A binder for this DUF4177 domain-containing protein from Hymenobacter has to cover a face built mostly of β-strands, where aromatic and aliphatic side chains lie among charged ones. The chemical problem is to bury the greasy surface without leaving those charges stranded. All structures and binding outcomes here are computed, and none has been tested by experiment.

Target: MLPFSTCCRRALLGAALLLPLGALPAAAQGTFATTTFHQPPALEYLTLTFIESAKHEFAKMVLAPSFHATSETSLDAYDSFTEAGNSWAYQHNQERLAKQLDELATEGWEVFEVHAAPYLPASEAYSTRYLLRRPRR

Starting nanobody: QVQLQESGGGLVQAGGSLRLSCAASGSTSIPVYMGWYRQAPGKLRELVAAIGEYGNTKYADSVKGRFTISRDNAKNTVYLQMNSLKAEDTAVYYCNAIILESDRFREYWGQGTQVTVSS

The predicted pose of the binder on its target:
Amino acid sequence: MLPFSTCCRRALLGAALLLPLGALPAAAQGTFATTTFHQPPALEYLTLTFIESAKHEFAKMVLAPSFHATSETSLDAYDSFTEAGNSWAYQHNQERLAKQLDELATEGWEVFEVHAAPYLPASEAYSTRYLLRRPRR
Amino acid sequence: QVQLQESGGGLVQAGGSLRLSCAASGSTSIPVYMGWYRQAPGKLRELVAAIGEYGNTKYADSVKGRFTISRDNAKNTVYLQMNSLKAEDTAVYYCNAIILESDRFREYWGQGTQVTVSS
Repeated sequence: MLPFSTCCRRALLGAALLLPLGALPAAAQGTFATTTFHQPPALEYLTLTFIESAKHEFAKMVLAPSFHATSETSLDAYDSFTEAGNSWAYQHNQERLAKQLDELATEGWEVFEVHAAPYLPASEAYSTRYLLRRPRR
Repeated sequence: QVQLQESGGGLVQAGGSLRLSCAASGSTSIPVYMGWYRQAPGKLRELVAAIGEYGNTKYADSVKGRFTISRDNAKNTVYLQMNSLKAEDTAVYYCNAIILESDRFREYWGQGTQVTVSS
């Protein structure tokens, strides 16, 4: 049955999806191709995978490649997704995500895609992948 | 070595349809992002449609409702179904993919395929 998953999932997905979409610059909408103007530098890419879970071993942020020698950061597991949107764990996990995105932005990384995975029953998890890019130096 | 090969371009009358294909060969993983871009003479290259690894799609406003992007991960292939074609759709269409190789992402582009819509 989906009554809890629907409520909590909508709150989590709605907030995460709306926030990253509203933060994207106009260039991330694909109206520019930086490689077509005057031999611009190639782009480099990074993913931030934000995994929210009721199971402690799956609750983490994963960076690929690593950033400042870090590839994984543990997150708080939720007791249940029914109450996740009002929990201290949810607020703390969102603050960790926002801090990580801010640190990436100070080094020129910009989010250009946000992909929400379907619910993963085996991990009891919702996963959101942020695809970031920046000009290669 | 990864290569992207486009096919399906050509000349078509306004109101007609074409289906573009782009096959990624030489990859050991599915792309996290595949997209179609286009460039008309004298214009900037622009995004037409993109699809993520989970089937998430997005479209340029000018093609919404007329074009459909899809992917077949077993074949590492992305498709662009283009219906109700207009003269303004005339352009070279480029396939783009972002693929994780070893521990870094690489971006690949196809050579481009010409689409010409006649009145």

Residues are numbered sequentially along each chain, not by an antibody scheme. Every edit is in the binder, and each mutant is compared with the baseline, the best design so far.

## Tyr54 to Trp

The binder bearing tyrosine 54 to tryptophan is predicted to engage the target far more tightly than the starting design, and becomes the baseline. This CDR2 residue keeps the target's His115, Ala116 and Ala117, trading Pro118 for Ser127 and Arg129. The pose shifts, and the binder's Tyr33 gains the target's Leu131 while its Glu53 loses a hydrogen bond to His115. The broader indole probably helps by spanning two strands.

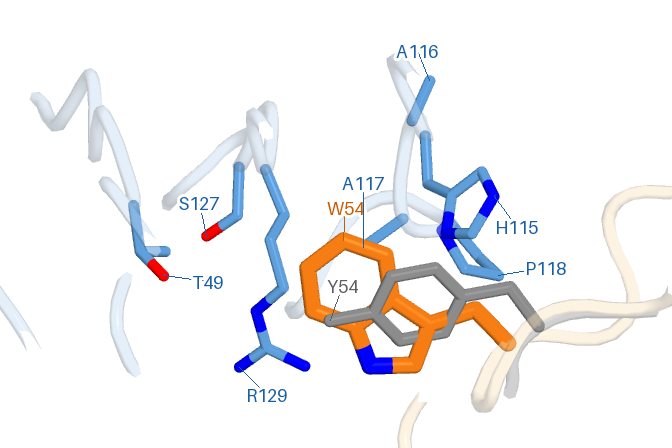
Tyrosine 54 (gray) to tryptophan (orange), with target residues in blue, including His115, Ser127 and Arg129. Throughout, dashed lines are the polar contacts of just the one model drawn; some don't hold up in repeat predictions, and the text doesn't count them.

## Tyr33 to Gly

If tyrosine 33 to glycine is made in CDR1, predicted binding is far worse. The ring lay against the target's Phe112, Glu113 and Leu131. Glycine makes no steady contact and the binder docks differently, suggesting that this packing anchors it.

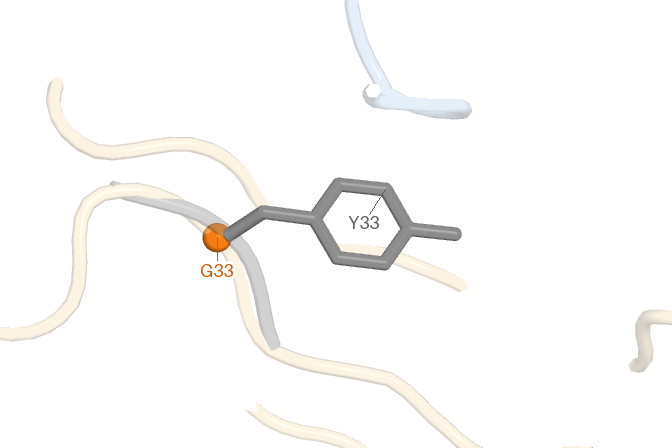
Tyrosine 33 to glycine, old binder overlaid on the new pose, with no target residue near enough to draw.

## Tyr33 to Arg

Should tyrosine 33 to arginine be adopted, the target is expected to be held more tightly, so this edit is kept. Arginine retains all three packing partners and adds a salt bridge to the target's Glu113, which the binder's Lys58 gives up. The binder's Val32 gains Arg129 and its Ile98 loses Phe112. Arginine apparently supplies packing and a countercharge in one side chain.

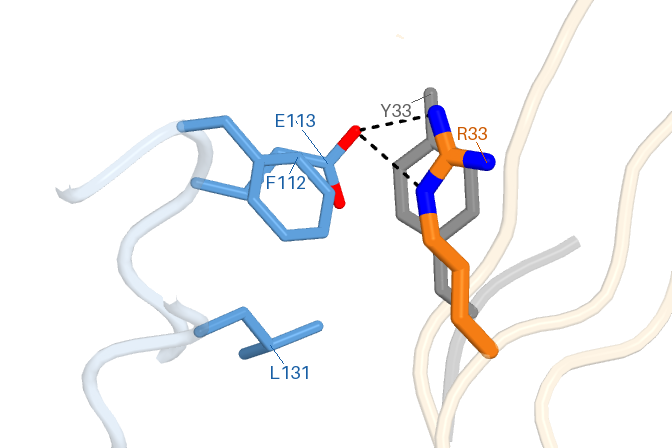
Tyrosine 33 to arginine, beside target Phe112, Glu113 and Leu131.

## Arg33 to Gln

Following arginine 33 to glutamine, modelled binding is far worse than the baseline's. The shorter, neutral side chain touches only the target's Glu113. In the shifted pose the binder recovers its Lys58 salt bridge and Glu53 hydrogen bond, but these do not seem to compensate.

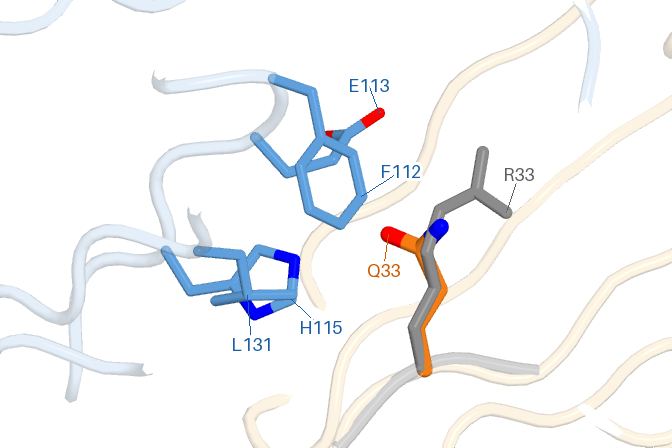
Arginine 33 to glutamine in the new pose, near target Phe112, Glu113 and Leu131.

## Asp103 to Glu

The mutant with aspartate 103 to glutamate, in CDR3, is predicted to bind about as tightly as the baseline, which stands. The pose shifts, but either acid only grazes the target's Pro65.

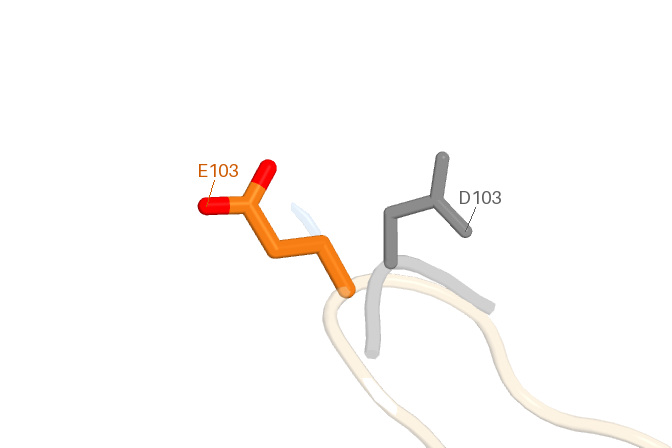
Aspartate 103 to glutamate, with no target residue within drawing range.

## Trp54 to Val

With tryptophan 54 to valine, the binder is expected to bind far worse. No reliable pose emerges. A small branched side chain presumably cannot stretch from the target's His115 to Ser127 and Arg129.

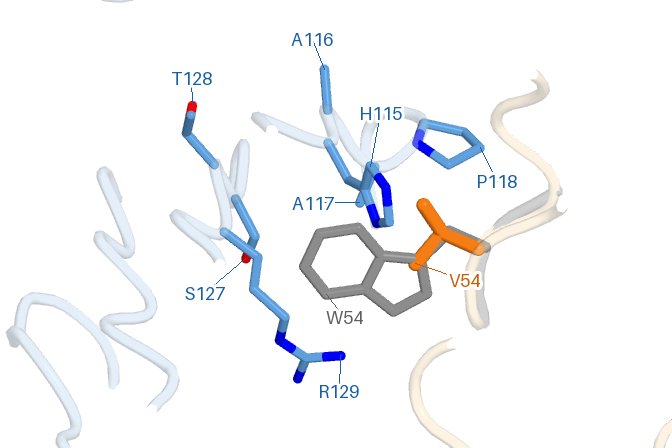
Tryptophan 54 to valine, laid on the baseline pose near target His115, Ser127 and Arg129.

## Phe105 to Asp

Should phenylalanine 105 become aspartate, the predicted hold is far weaker. This CDR3 ring covers the target's Tyr45, Leu46, Thr47, Ala64 and Pro65, and the mutant cannot be placed with confidence. Burying a carboxylate on so nonpolar a patch is likely costly.

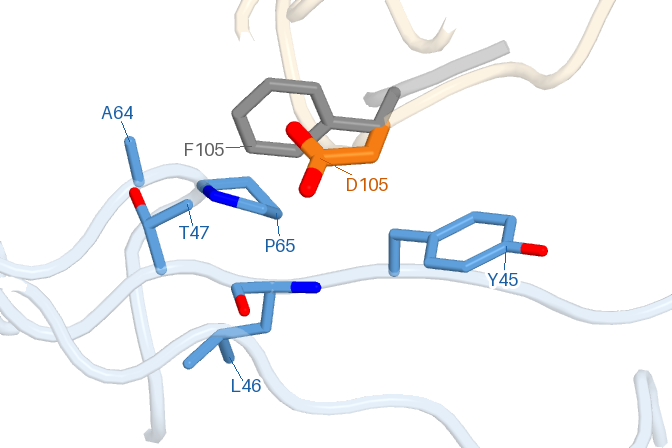
Phenylalanine 105 to aspartate, laid on the baseline pose near target Tyr45, Thr47 and Ala64.

## Ile98 to Lys

Following isoleucine 98 to lysine, also in CDR3, computed binding is far worse. Isoleucine rests on the target's Tyr45, whereas the lysine mutant finds no convincing pose. I suspect this spot is too hydrophobic for a charge.

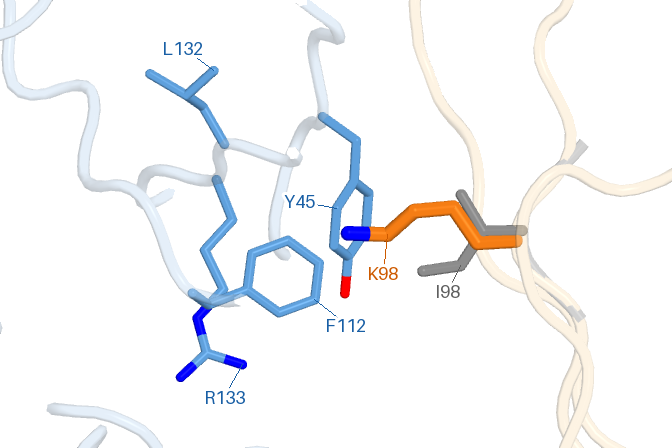
Isoleucine 98 to lysine, laid on the baseline pose near target Tyr45 and Phe112.

## Leu100 and Phe105 to Trp

The binder bearing leucine 100 to tryptophan and phenylalanine 105 to tryptophan is predicted to engage the target more tightly, and both edits carry forward. Leucine scarcely reached the target's Ala64; in the shifted pose, Trp100 lies on Ala64 and Pro65. Trp105 still covers Tyr45, Leu46 and Thr47, and adds hydrogen bonds to Thr47 and the Ala64 backbone. Either edit, or both, could account for the gain.

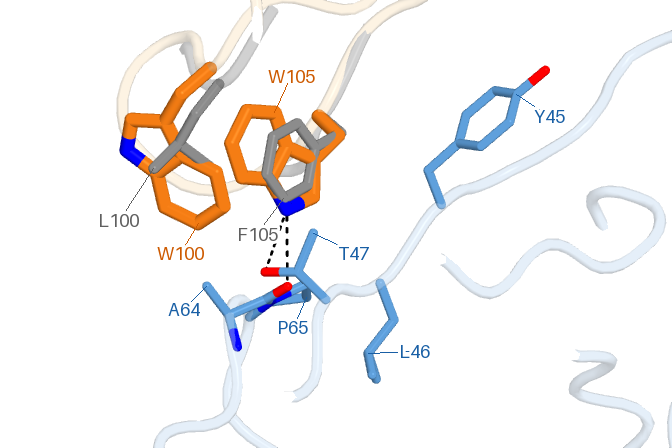
Leucine 100 and phenylalanine 105 to tryptophan in the new pose, with target Tyr45, Thr47, Ala64 and Pro65.

## Ala50 to Lys

If alanine 50 to lysine is made in CDR2, the binder is expected to bind far worse. Alanine just brushes the target's Glu113, and lysine yields no dependable pose despite its complementary charge. It may crowd the binder's Arg33, which already pairs with that acid.

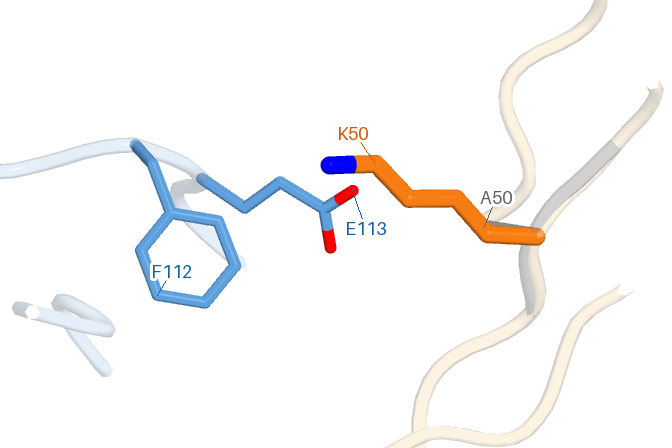
Alanine 50 to lysine, laid on the baseline pose near target Phe112 and Glu113.

## Glu107 to Tyr, Tyr108 to Leu

Should glutamate 107 to tyrosine and tyrosine 108 to leucine be adopted, the modelled hold is far weaker, with no trustworthy pose. In CDR3, Glu107 packs against and hydrogen-bonds to the target's Tyr45, while Tyr108 has no steady contact. Losing that bond is a plausible cause, but the edits cannot be separated.

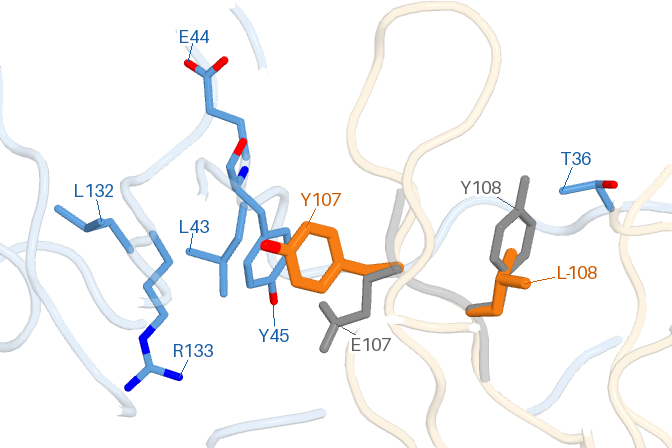
Glutamate 107 to tyrosine and tyrosine 108 to leucine, laid on the baseline pose near target Glu44 and Tyr45.

## Trp105 to Tyr

Following tryptophan 105 to tyrosine, predicted binding is about as good as the baseline's, and tryptophan stays. The pose shifts, yet tyrosine keeps the target's Tyr45, Leu46 and Thr47, including the Thr47 hydrogen bond. It packs on Ala64 instead of bonding to its backbone, so that bond looks dispensable.

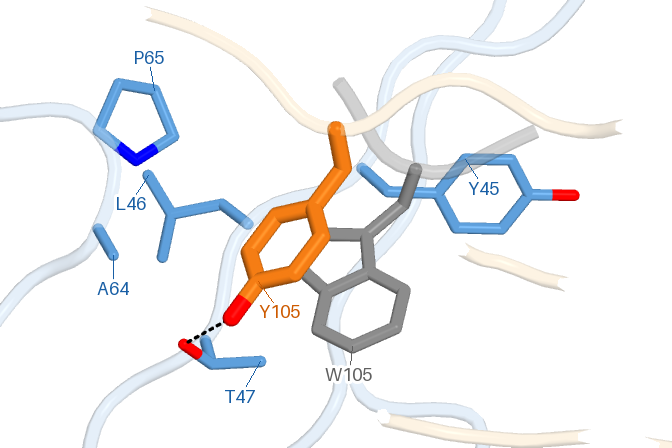
Tryptophan 105 to tyrosine, beside target Tyr45, Thr47 and Ala64.

## Arg33 to Glu

The binder bearing arginine 33 to glutamate is predicted to engage the target less tightly. It docks differently, with residue 33 leaving the target's Phe112, Glu113 and Leu131 to pack on Leu120 and Ala122 and hydrogen-bond to Ala122 and Ser123. Repulsion from Glu113 may contribute.

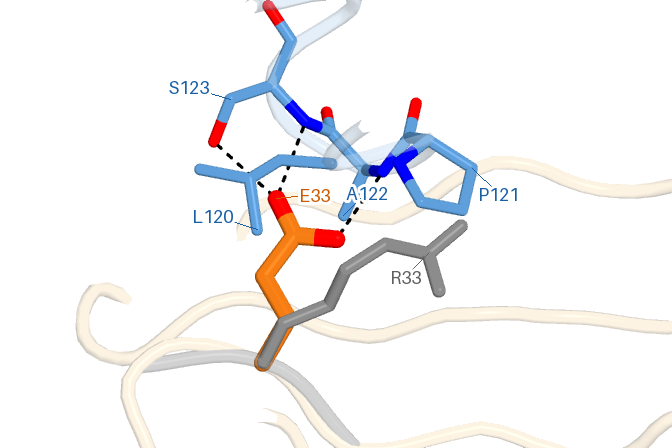
Arginine 33 to glutamate in the new pose, near target Leu120, Ala122 and Ser123.

## Trp54 to Ile

If tryptophan 54 becomes isoleucine, computed binding is far worse. In a different pose, isoleucine touches only the target's Ala116 and Ala117, missing His115, Ser127 and Arg129. Hydrophobicity alone does not seem enough.

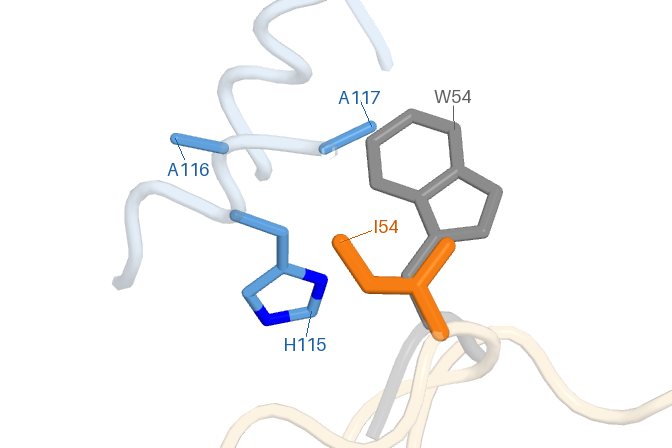
Tryptophan 54 to isoleucine in the new pose, near target His115, Ala116 and Ala117.

## Arg33 to Ser

With arginine 33 to serine, the target is expected to be held more weakly. The pose shifts, serine merely skims the target's Leu120 and Pro121, and the binder's Trp54 loses Ser127. Both arginine's packing and its salt bridge are gone, though the contacts do not explain why glutamine fares worse still.

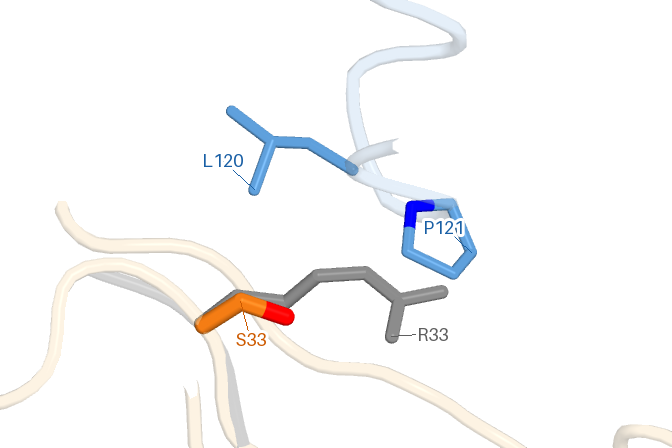
Arginine 33 to serine in the new pose, near target Leu120 and Pro121.

## Ala50 to Asn, Asn56 to Val

Following alanine 50 to asparagine and asparagine 56 to valine, both in CDR2, predicted binding is worse. The pose shifts and Asn50 gains a hydrogen bond to the target's Glu113. Val56 still lies on His115 but cannot make asparagine's bond to the Ala116 backbone. The exchange may be a poor one, though neither edit is tested alone.

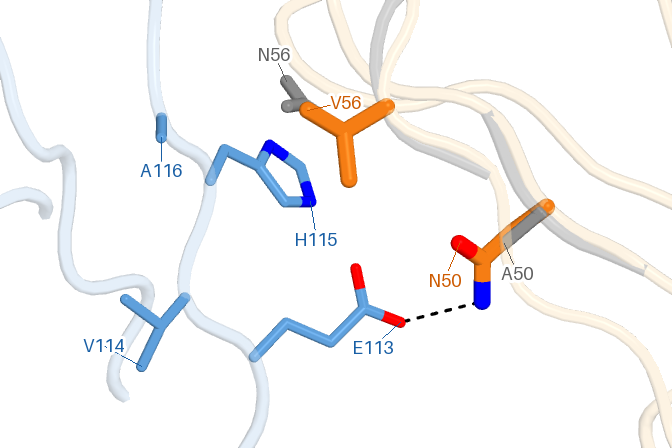
Alanine 50 to asparagine and asparagine 56 to valine in the new pose, near target Glu113, His115 and Ala116.

## Asp103 to Ser

The mutant with aspartate 103 to serine is predicted to engage the target far less tightly. Aspartate hardly met the target's Pro65, whereas serine, in a shifted pose, contacts the target's His68 and hydrogen-bonds to the target's Glu103. The contacts do not explain the loss; since glutamate is tolerated, the negative charge may matter.

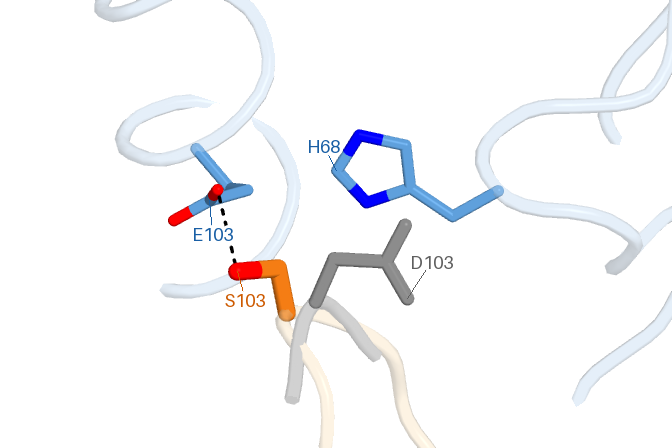
Aspartate 103 to serine in the new pose, near target His68 and Glu103.

## Trp54 to Asp

If tryptophan 54 to aspartate is made, modelled binding is far worse, and no credible pose remains. Even with the target's Arg129 nearby, a small acid apparently cannot replace the ring's broad packing.

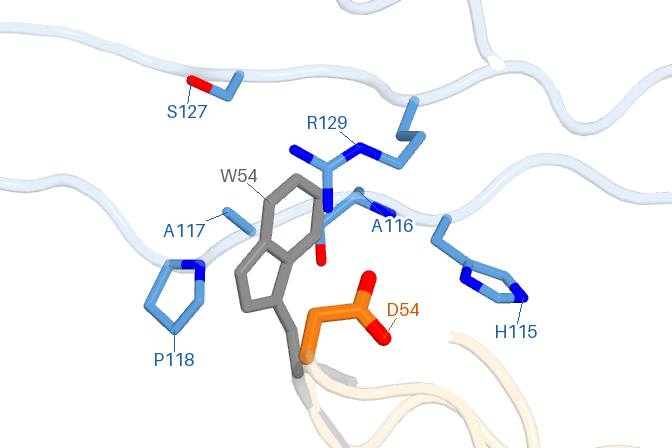
Tryptophan 54 to aspartate, laid on the baseline pose near target His115 and Arg129.

## What the target wants

The best design carries Arg33, Trp54, Trp100 and Trp105. It is predicted to bind far better than the starting nanobody, with a confidently modelled interface.

Final nanobody: QVQLQESGGGLVQAGGSLRLSCAASGSTSIPVRMGWYRQAPGKLRELVAAIGEWGNTKYADSVKGRFTISRDNAKNTVYLQMNSLKAEDTAVYYCNAIIWESDRWREYWGQGTQVTVSS

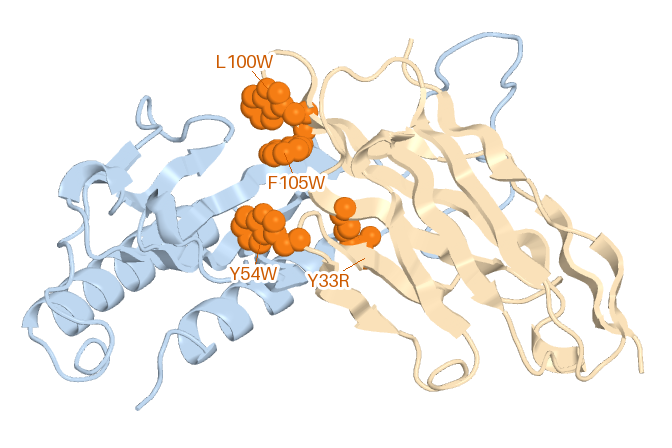
The final complex, target pale blue and binder pale orange, with changed side chains as orange spheres.

The predictions favor aromatic cover on two patches, with a charge pair between them. Binder position 54 wants a large ring, best tryptophan, across the target's His115 to Ala117, Ser127 and Arg129. Position 105 takes tryptophan or tyrosine over Tyr45 to Thr47, alongside Trp100 on Ala64 and Pro65. Position 33 does best with arginine, which covers Phe112 and Leu131 while pairing with Glu113.

Around these, the models support keeping the binder's Ile98 and Glu107 against Tyr45, its Glu53 and Asn56 by His115, its small Ala50 and an acid at 103. They disfavor short or acidic side chains at 33, nonaromatic ones at 54, lysine at 50 or 98, and aspartate at 105.